A tryptophan at the end of a target helix is the landmark of this site, flanked by an acidic, partly greasy loop, with two phenylalanines on another helix further along. The target is a bacterial polymerase nucleotidyl transferase domain-containing protein, and the binder is a 76-residue minibinder with two helices and a tail. Every structure and binding outcome here came from prediction, and nothing was measured.

Target: MSVRVGFTKFRQQMLEQELKGIEDMLPNLGVEQVILTGDMVSGDYSPDSRIDLIVVHKTDLCFGRRADFFSWHLDSIVAVDTQVYTPEEFETCRESLPALKMACETGRVIFNA

Starting binder: QRRRILKKLFKFLKAIYLFLRKIFKEKIRRLRRSGGSPSEVRRLRRIAKKVFQVLDKMMDSVGNEGADDDEFFEIQ

The predicted pose of the binder on its target:
């Protein structure tokens, strides 16, 4: 019998539960918009699948320091990547930055302020 | 025989996963309530990330041989 390479339904269920918990917290975070991207939107799950979030948020922090805000406030403990852009960055770079272009073309908006 | 053992191991790993997830989430909530720092939360999340990476790999390995077909999405 050949060895299967794949992805358990349990892992998909855990990712979906983590996303639900994040969604419940978003109204309390003071962010402008959150867009889900990646495998959870396309449905093409793999062992490397994660929760991929684009967050639009007013902040004076440099790009590399912004994720700490979500680290503090989210209950999620597994498989979450967050990229945070200011409203100005989101609007000016949405056609030039691959992550923002992807989010605008194929993402699912899961929160609007 | 081997497949039966692997199915039991897979169910056991799921139980451990759910237990540890609950424990880590409660520890993070306690740190926030007690005035813990963002760095303490980041450290705890880093530990949790490593723990769950190991569990995910174990469950995928056991699932490759032991999970029922309807519990496993095969990648081609």
């Amino acid at each position: 019998m050949s060895v299967r390479v794949g992805f358990t339904k349990f892992r998909q269920q855990m990712l979906e539960q983590e996303l639900k918990g994040i969604e419940d917290m978003l109204p309390n975070l003071g962010v402008e918009q959150v867009i889900l991207t990646g495998d959870m939107v396309s449905g093409d799950y793999s062992p490397d699948s994660r929760i991929d979030l684009i967050v639009v948020h007013k902040t004076d922090l440099c790009f590399g320091r912004r994720a700490d805000f979500f680290s503090w406030h989210l209950d999620s403990i597994v498989a979450v990547d967050t990229q945070v852009y200011t409203p100005e960055e989101f609007e000016t770079c949405r056609e030039s930055l691959p992550a923002l272009k992807m989010a605008c073309e194929t993402g699912r908006v899961i929160f609007n302020a | 025989q081997r497949r039966r053992i692997l199915k039991k191991l897979f169910k056991f790993l799921k139980a451990i996963y759910l237990f540890l997830r609950k424990i880590f989430k409660e520890k993070i909530r306690r740190l926030r309530r007690s005035g813990g720092s963002p760095s303490e939360v980041r450290r705890l999340r880093r530990i949790a990330k490593k723990v769950f990476q190991v569990l995910d790999k174990m469950m995928d390995s056991v699932g490759n041989e032991g999970a029922d077909d309807d519990e496993f999405f095969e990648i081609q």

In the starting model, the binder's first helix lay across target F10, M14 and E18, its second ran from target W72 past I77 to R11, and its tail followed the target's N-terminal residues. This design was the first lead, and all substitutions were made in the binder.

## Trial 1

G63T+D70E+Q76N produced looser predicted binding than the current lead and was dropped. G63, late in helix 2, had hydrogen-bonded through its backbone to target R4, while tail residues D70 and Q76 made little or no contact. The variant had no reliable pose. Threonine may have crowded a spot suited to glycine, but that substitution was not tested alone.

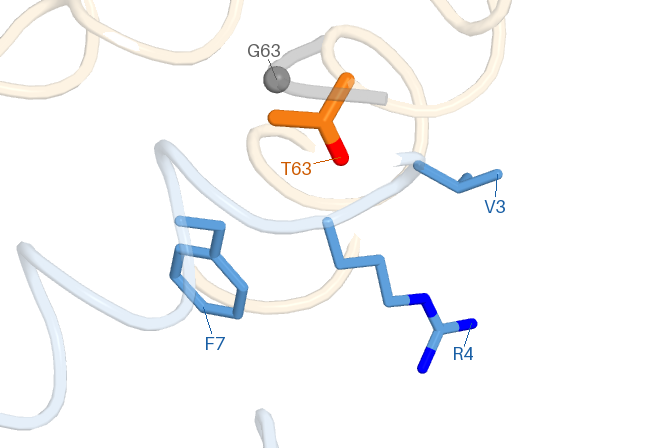
G63T near target V3, R4 and F7, with the old side chain gray, the new one orange and target residues blue. Here and below, any dashes link polar atoms that lie close in one sampled model; the description keeps to bonds found in a majority of the models.

## Trial 2

The K25N+R29N variant's affinity was estimated to be far below the current lead's. On helix 1, K25 had formed a salt bridge with target E18 and rested against I77, and R29 had paired with target D75. Short, neutral asparagines can make neither salt bridge, which may explain why the model could no longer place the binder with confidence.

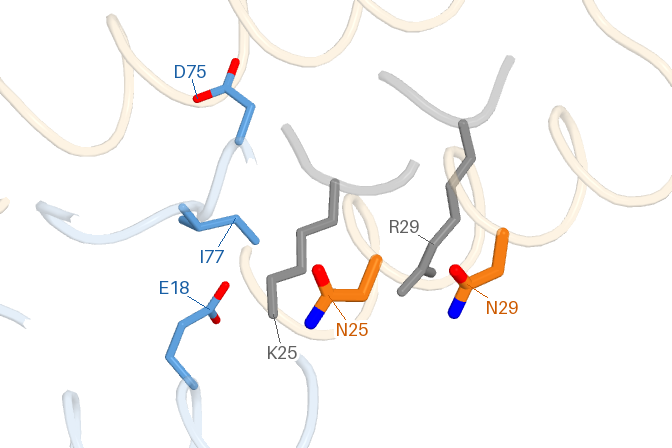
K25N+R29N beside target E18, D75 and I77.

## Trial 3

M59W+D60Y was judged worse than the current lead in predicted binding. On helix 2, W59 extended methionine's contact with target F10 to F7 and P47, while Y60 gave up a salt bridge with target R11 and leaned on D48. The binder shifted, parting its Y17 from target F10 and its L18 from target M14. The two large rings seem to have gained local packing at helix 1's expense.

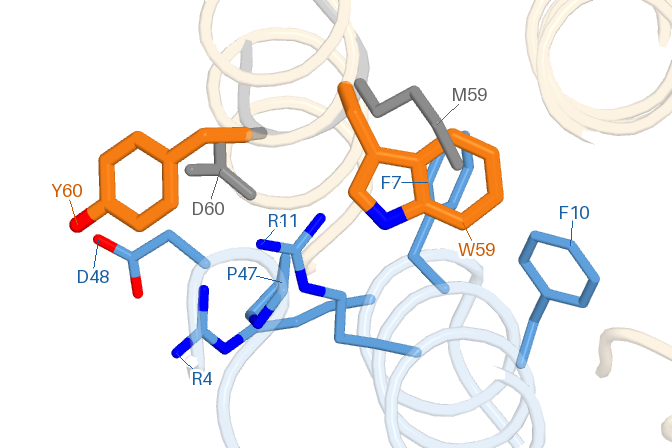
M59W+D60Y near target F7, F10, R11, P47 and D48, with the old binder laid onto the new pose.

## Trial 4

Y17K+D56H+E71H gave much looser predicted binding than the current lead. Y17 had covered target F10 and M14, D56 had paired with target R11, and E71 had made a backbone hydrogen bond with target K9. No dependable pose remained. Putting a charge on that hydrophobic patch is a plausible cause, though the three effects cannot be separated.

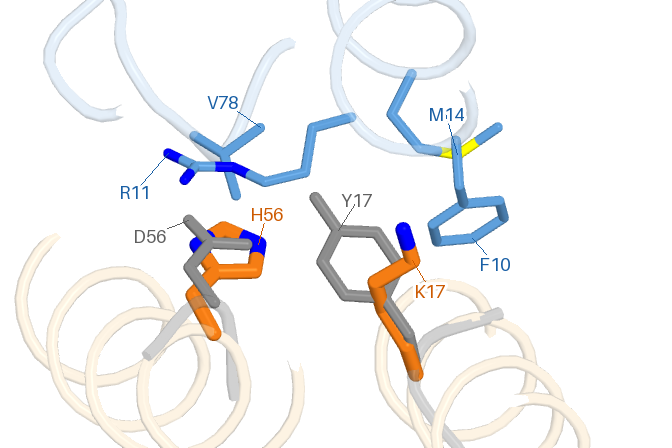
Y17K and D56H near target F10, R11, M14 and V78, with the variant laid onto the earlier pose.

## Trial 5

The affinity of K49H+D60H+I75L was estimated to be higher, and it became the current lead. K49, on helix 2, had sat close to the like charge of target R50. H49 instead hydrogen-bonded to the backbone of target S76 and V78 and packed against I77, V78 and A79. H60 exchanged the salt bridge with target R11 for packing on F7 and P47, while L75 lost isoleucine's hold on target V5, G6 and P47.

The pose shifted, bringing binder F10 onto target F7 and binder Q53 into a hydrogen bond with target D48. Relieved repulsion and well-fitting rings probably helped, but no single substitution can take the credit.

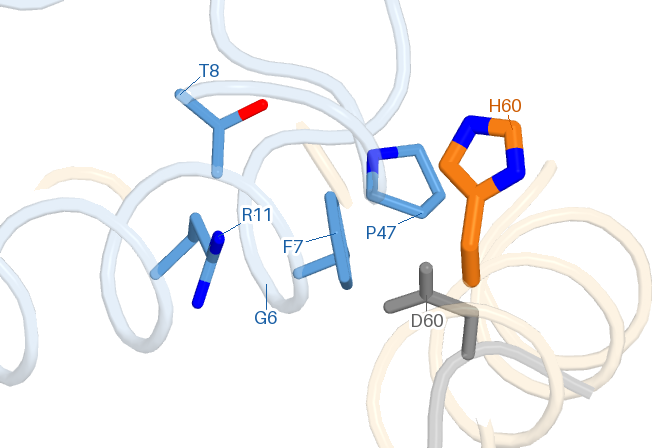
D60H among target G6, F7, T8, R11 and P47.

## Trial 6

L18F+S37D was judged far worse than the current lead in modelled binding. L18 had touched both target F10 and M14, but phenylalanine kept only M14. Position 37, in the loop between the helices, only grazed target W72 either way. The ring may have fitted poorly, or the aspartate may have been unwelcome near the target's acidic residues.

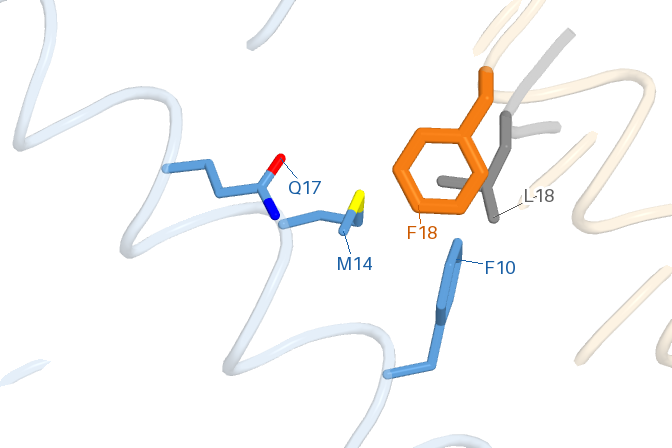
L18F beside target F10, M14 and Q17.

## Trial 7

K25H produced predicted binding equivalent to that of the current lead, which stayed in place. Histidine replaced the salt bridge to target E18 with a hydrogen bond and added packing on I77. A full positive charge seems dispensable here if the side chain still reaches E18.

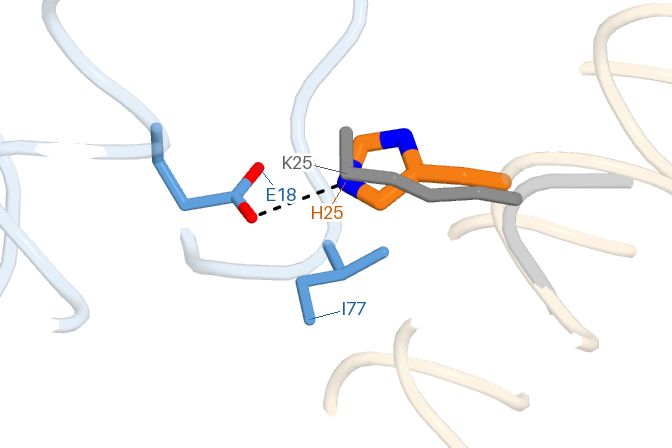
K25H with target E18 and I77.

## Trial 8

K14R had an estimated affinity close to the current lead's and was not kept. Both side chains lay against target F10 from helix 1, so swapping one long, basic residue for another changed little.

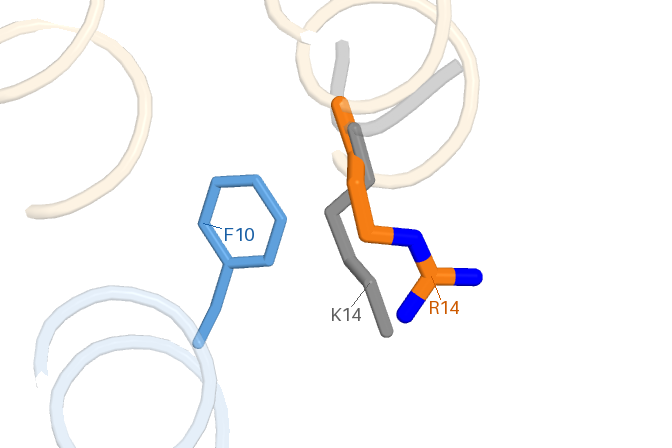
K14R against target F10.

## Trial 9

Q53M was rated far worse than the current lead in computed binding. Q53, midway along helix 2, had hydrogen-bonded to target D48, and without it the binder had no trustworthy placement. Methionine is similar in length but has no amide to donate that bond, suggesting that this polar contact anchored the helix.

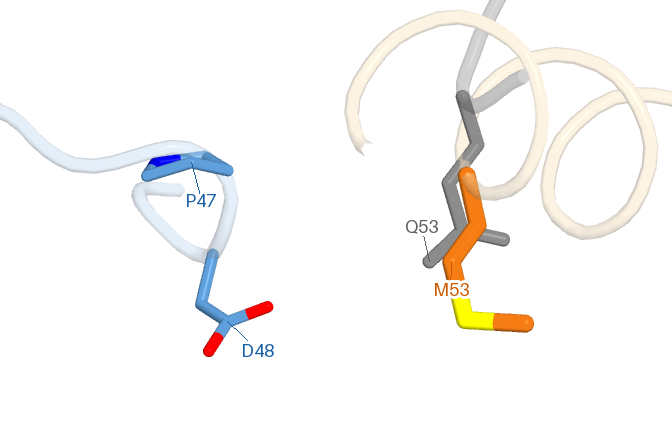
Q53M near target P47 and D48.

## Trial 10

L18I+L75P led to looser predicted binding than the current lead. Isoleucine lost leucine's steady packing on target F10 and M14, while tail position 75 had no stable contact before or after. Branching closer to the backbone probably suited this patch less well, although the proline may have contributed.

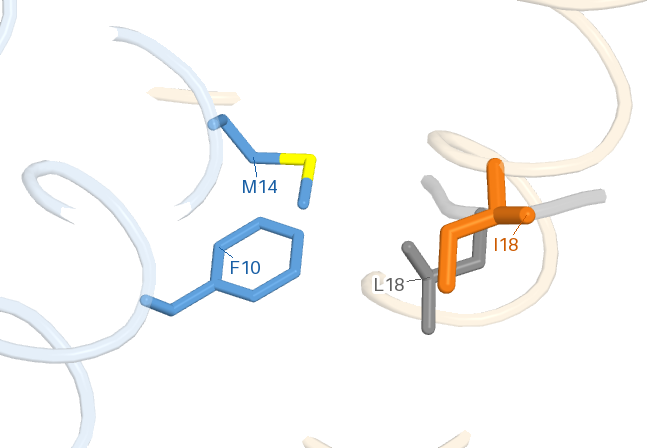
L18I facing target F10 and M14.

## Trial 11

The F10M variant's affinity was estimated to be lower than the current lead's. Binder F10, on helix 1, had lain over target G6 and F7, and methionine held neither. The pose moved, costing H60 its contact with target F7 and H49 its bond to target S76. A flat ring seems to suit the surface beside that glycine better than a flexible chain.

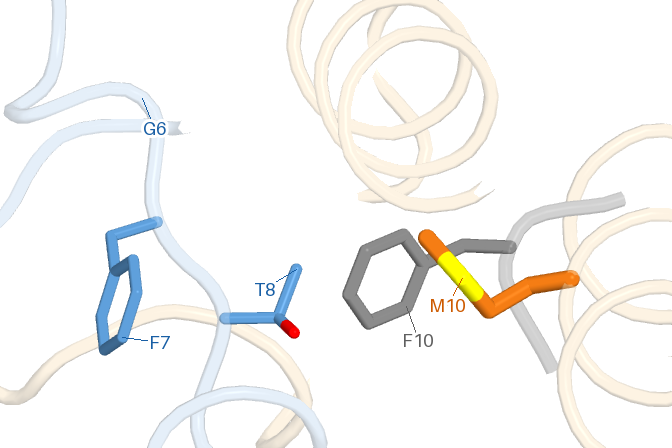
F10M near target G6, F7 and T8.

## Trial 12

H60E+N64K+E71D was judged worse than the current lead in predicted binding. E60 still touched target F7 and P47, K64 packed against target R4, which asparagine had only brushed, and position 71 stayed unengaged. The contacts do not explain the drop, though an acid on a hydrophobic patch or a lysine beside an arginine could be unfavorable.

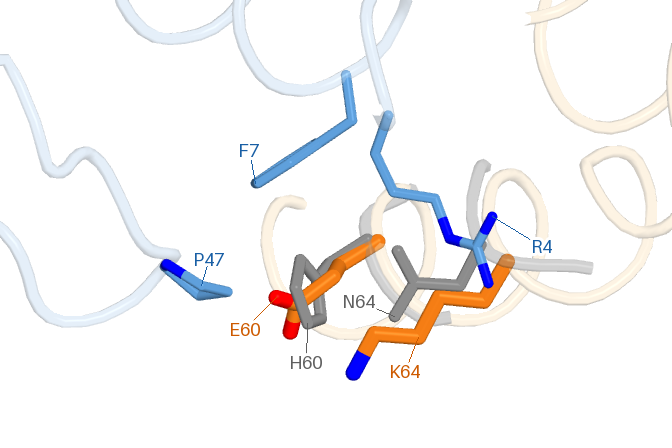
H60E and N64K with target R4, F7 and P47.

## Trial 13

D68E produced predicted binding on a par with the current lead and was not adopted. This tail position had no lasting target contact with either acid, so the extra methylene had little to affect.

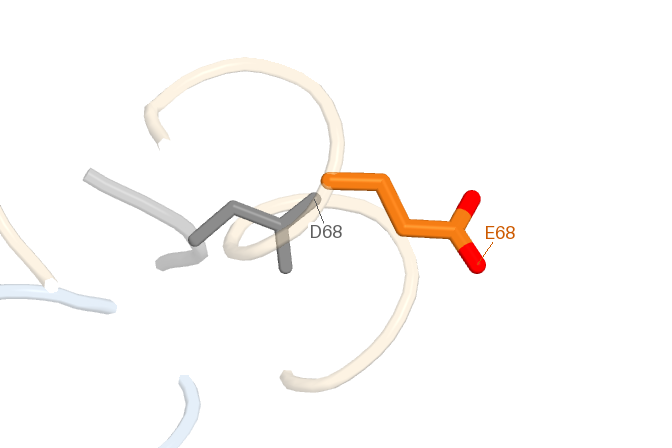
D68E with the old binder laid onto the new pose and no target residue close enough to draw.

## Trial 14

K14A+H60Q+N64K had a lower estimated affinity than the current lead. A14 still touched target F10, Q60 kept target P47 but lost F7, and K64 found no steady partner. The binder also shifted, breaking the bond from H49 to target S76. Losing the ring at 60 may have mattered, but as in trial 12 it came together with N64K.

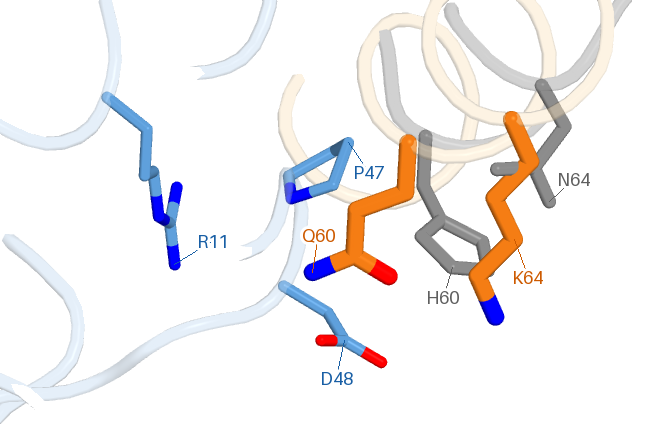
H60Q and N64K near target R11, P47 and D48, with the old binder laid onto the new pose.

## Trial 15

F10S+P38I was judged worse than the current lead in modelled binding. Serine kept target F7 but lost G6, while I38, at the start of helix 2, added target D68 to proline's contact with W72. The pose moved, and H49 lost its contacts with target S76 and I77. The resemblance to F10M points toward the missing ring, without clearing P38I.

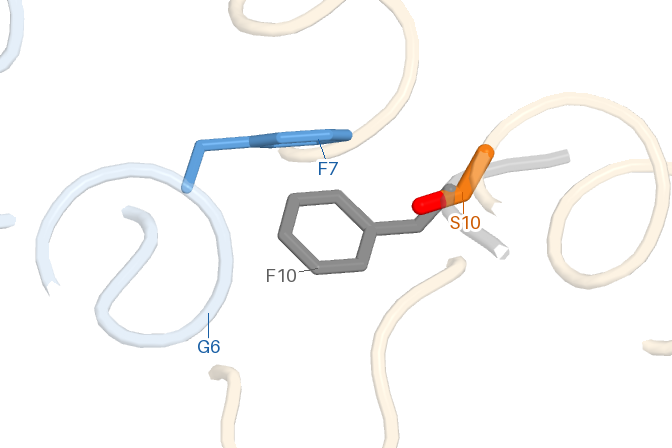
F10S beside target G6 and F7.

## Trial 16

R45K produced tighter predicted binding and became the current lead. On helix 2, arginine had hydrogen-bonded to the backbone of target S71 and W72 and paired with D75. Lysine bonded to the backbone of S71 and L74, kept the salt bridge and also packed against D75. Binder I28 and R32 closed in on D75 too, R32 with a salt bridge. The compact amine probably fitted among these carbonyls better than the broad guanidinium group.

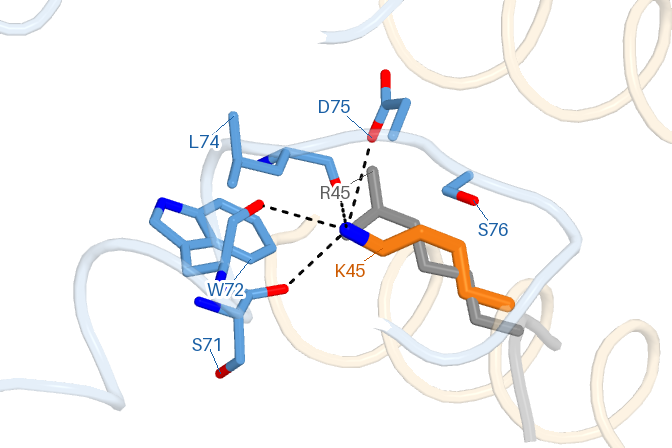
R45K among target S71, W72, L74, D75 and S76.

## Trial 17

The affinity of R21L+K25N was estimated to be far below the current lead's. R21 had hydrogen-bonded to target Q17 and rested on I77, and both R21 and K25 had formed salt bridges with target E18. The variant could not be confidently positioned, plausibly because helix 1 had lost both of its charged partners for E18.

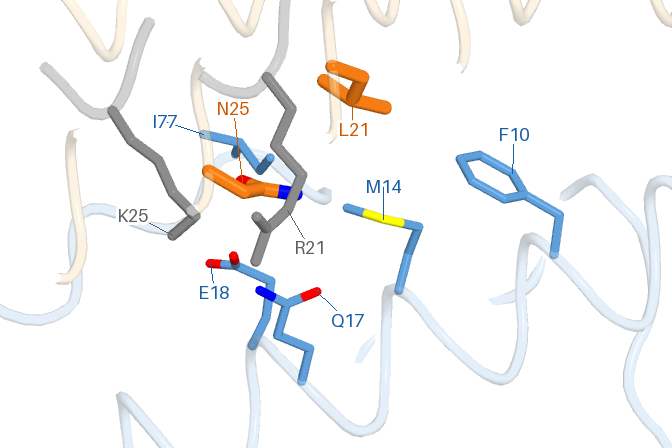
R21L+K25N near target F10, M14, Q17, E18 and I77.

## Trial 18

R42N+D56A was judged better in predicted binding and took over as the current lead. Position 42 only skimmed target S71 and W72 with either residue. A56 kept the packing on target R11 and P47 without aspartate's salt bridge to R11, and binder M59 lost contact with target F7. The contacts do not account for the gain. Alanine may have stabilized helix 2 or spared the cost of burying a charge, but neither substitution was isolated.

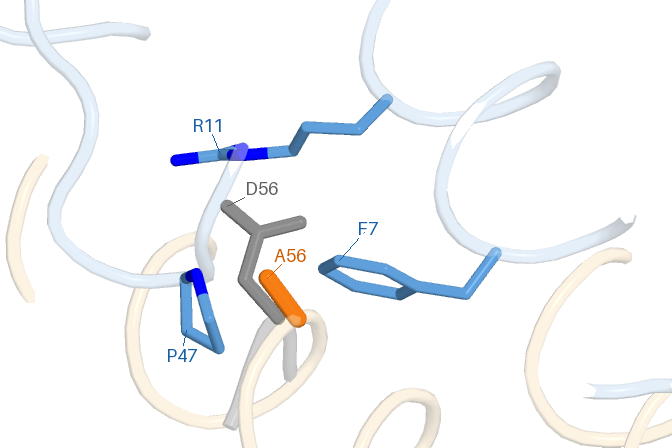
D56A near target F7, R11 and P47.

## Trial 19

K14A+P38L gave predicted binding equivalent to the current lead's and was not carried forward. A14 still met target F10, and L38 rested on target W72 as proline had. Both positions appear tolerant, which makes K14A a less likely cause of the drop in trial 14.

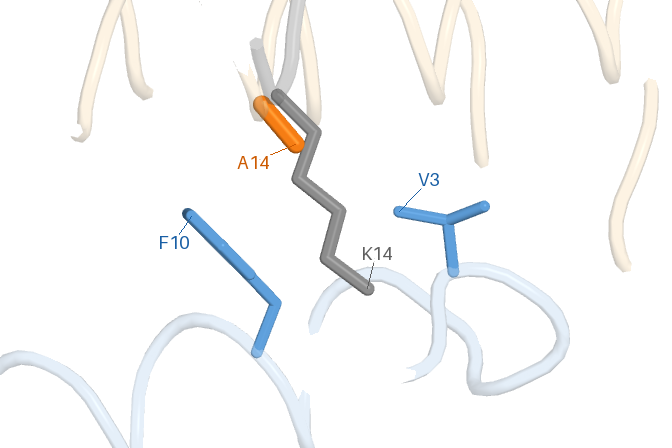
K14A with target V3 and F10.

## The final design

The best design was the one from trial 18, carrying R42N+R45K+K49H+D56A+D60H+I75L. It had a confidently modelled interface and was predicted to bind far better than the start.

Final binder: QRRRILKKLFKFLKAIYLFLRKIFKEKIRRLRRSGGSPSEVNRLKRIAHKVFQVLAKMMHSVGNEGADDDEFFELQ

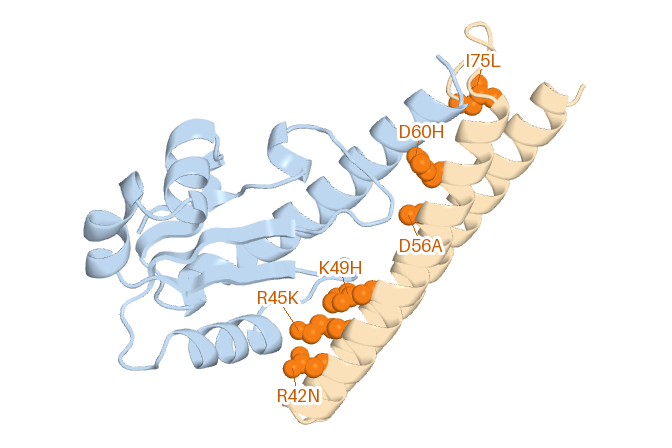
The final complex, with the target pale blue, the binder pale orange and side chains that differ from the start as orange spheres.

## What this target wants

The predictions favor an interface carried by the two helices, with the tail contributing little. On helix 1, they favor an aromatic ring at binder position 10 over target G6 and F7, and Y17 and L18 on target F10 and M14. Target E18 is well served by R21 plus lysine or histidine at 25.

On helix 2, the clearest preferences are lysine at 45, which joins R32 at target D75, and a hydrogen-bond donor such as glutamine at 53 for target D48. Histidine at 49 along the target's S76 to A79 loop, histidine at 60 on target F7 and P47, and alanine at 56 are also favored, though each arrived with other substitutions. Binder positions 14, 38 and 68 tolerate some variation.

The predictions argue against removing the ring at 10 or making 53 nonpolar. On evidence from combined substitutions, they also discourage replacing L18, stripping pairs of basic residues from the helix 1 face that meets target E18 and D75, and putting bulky aromatics at both 59 and 60.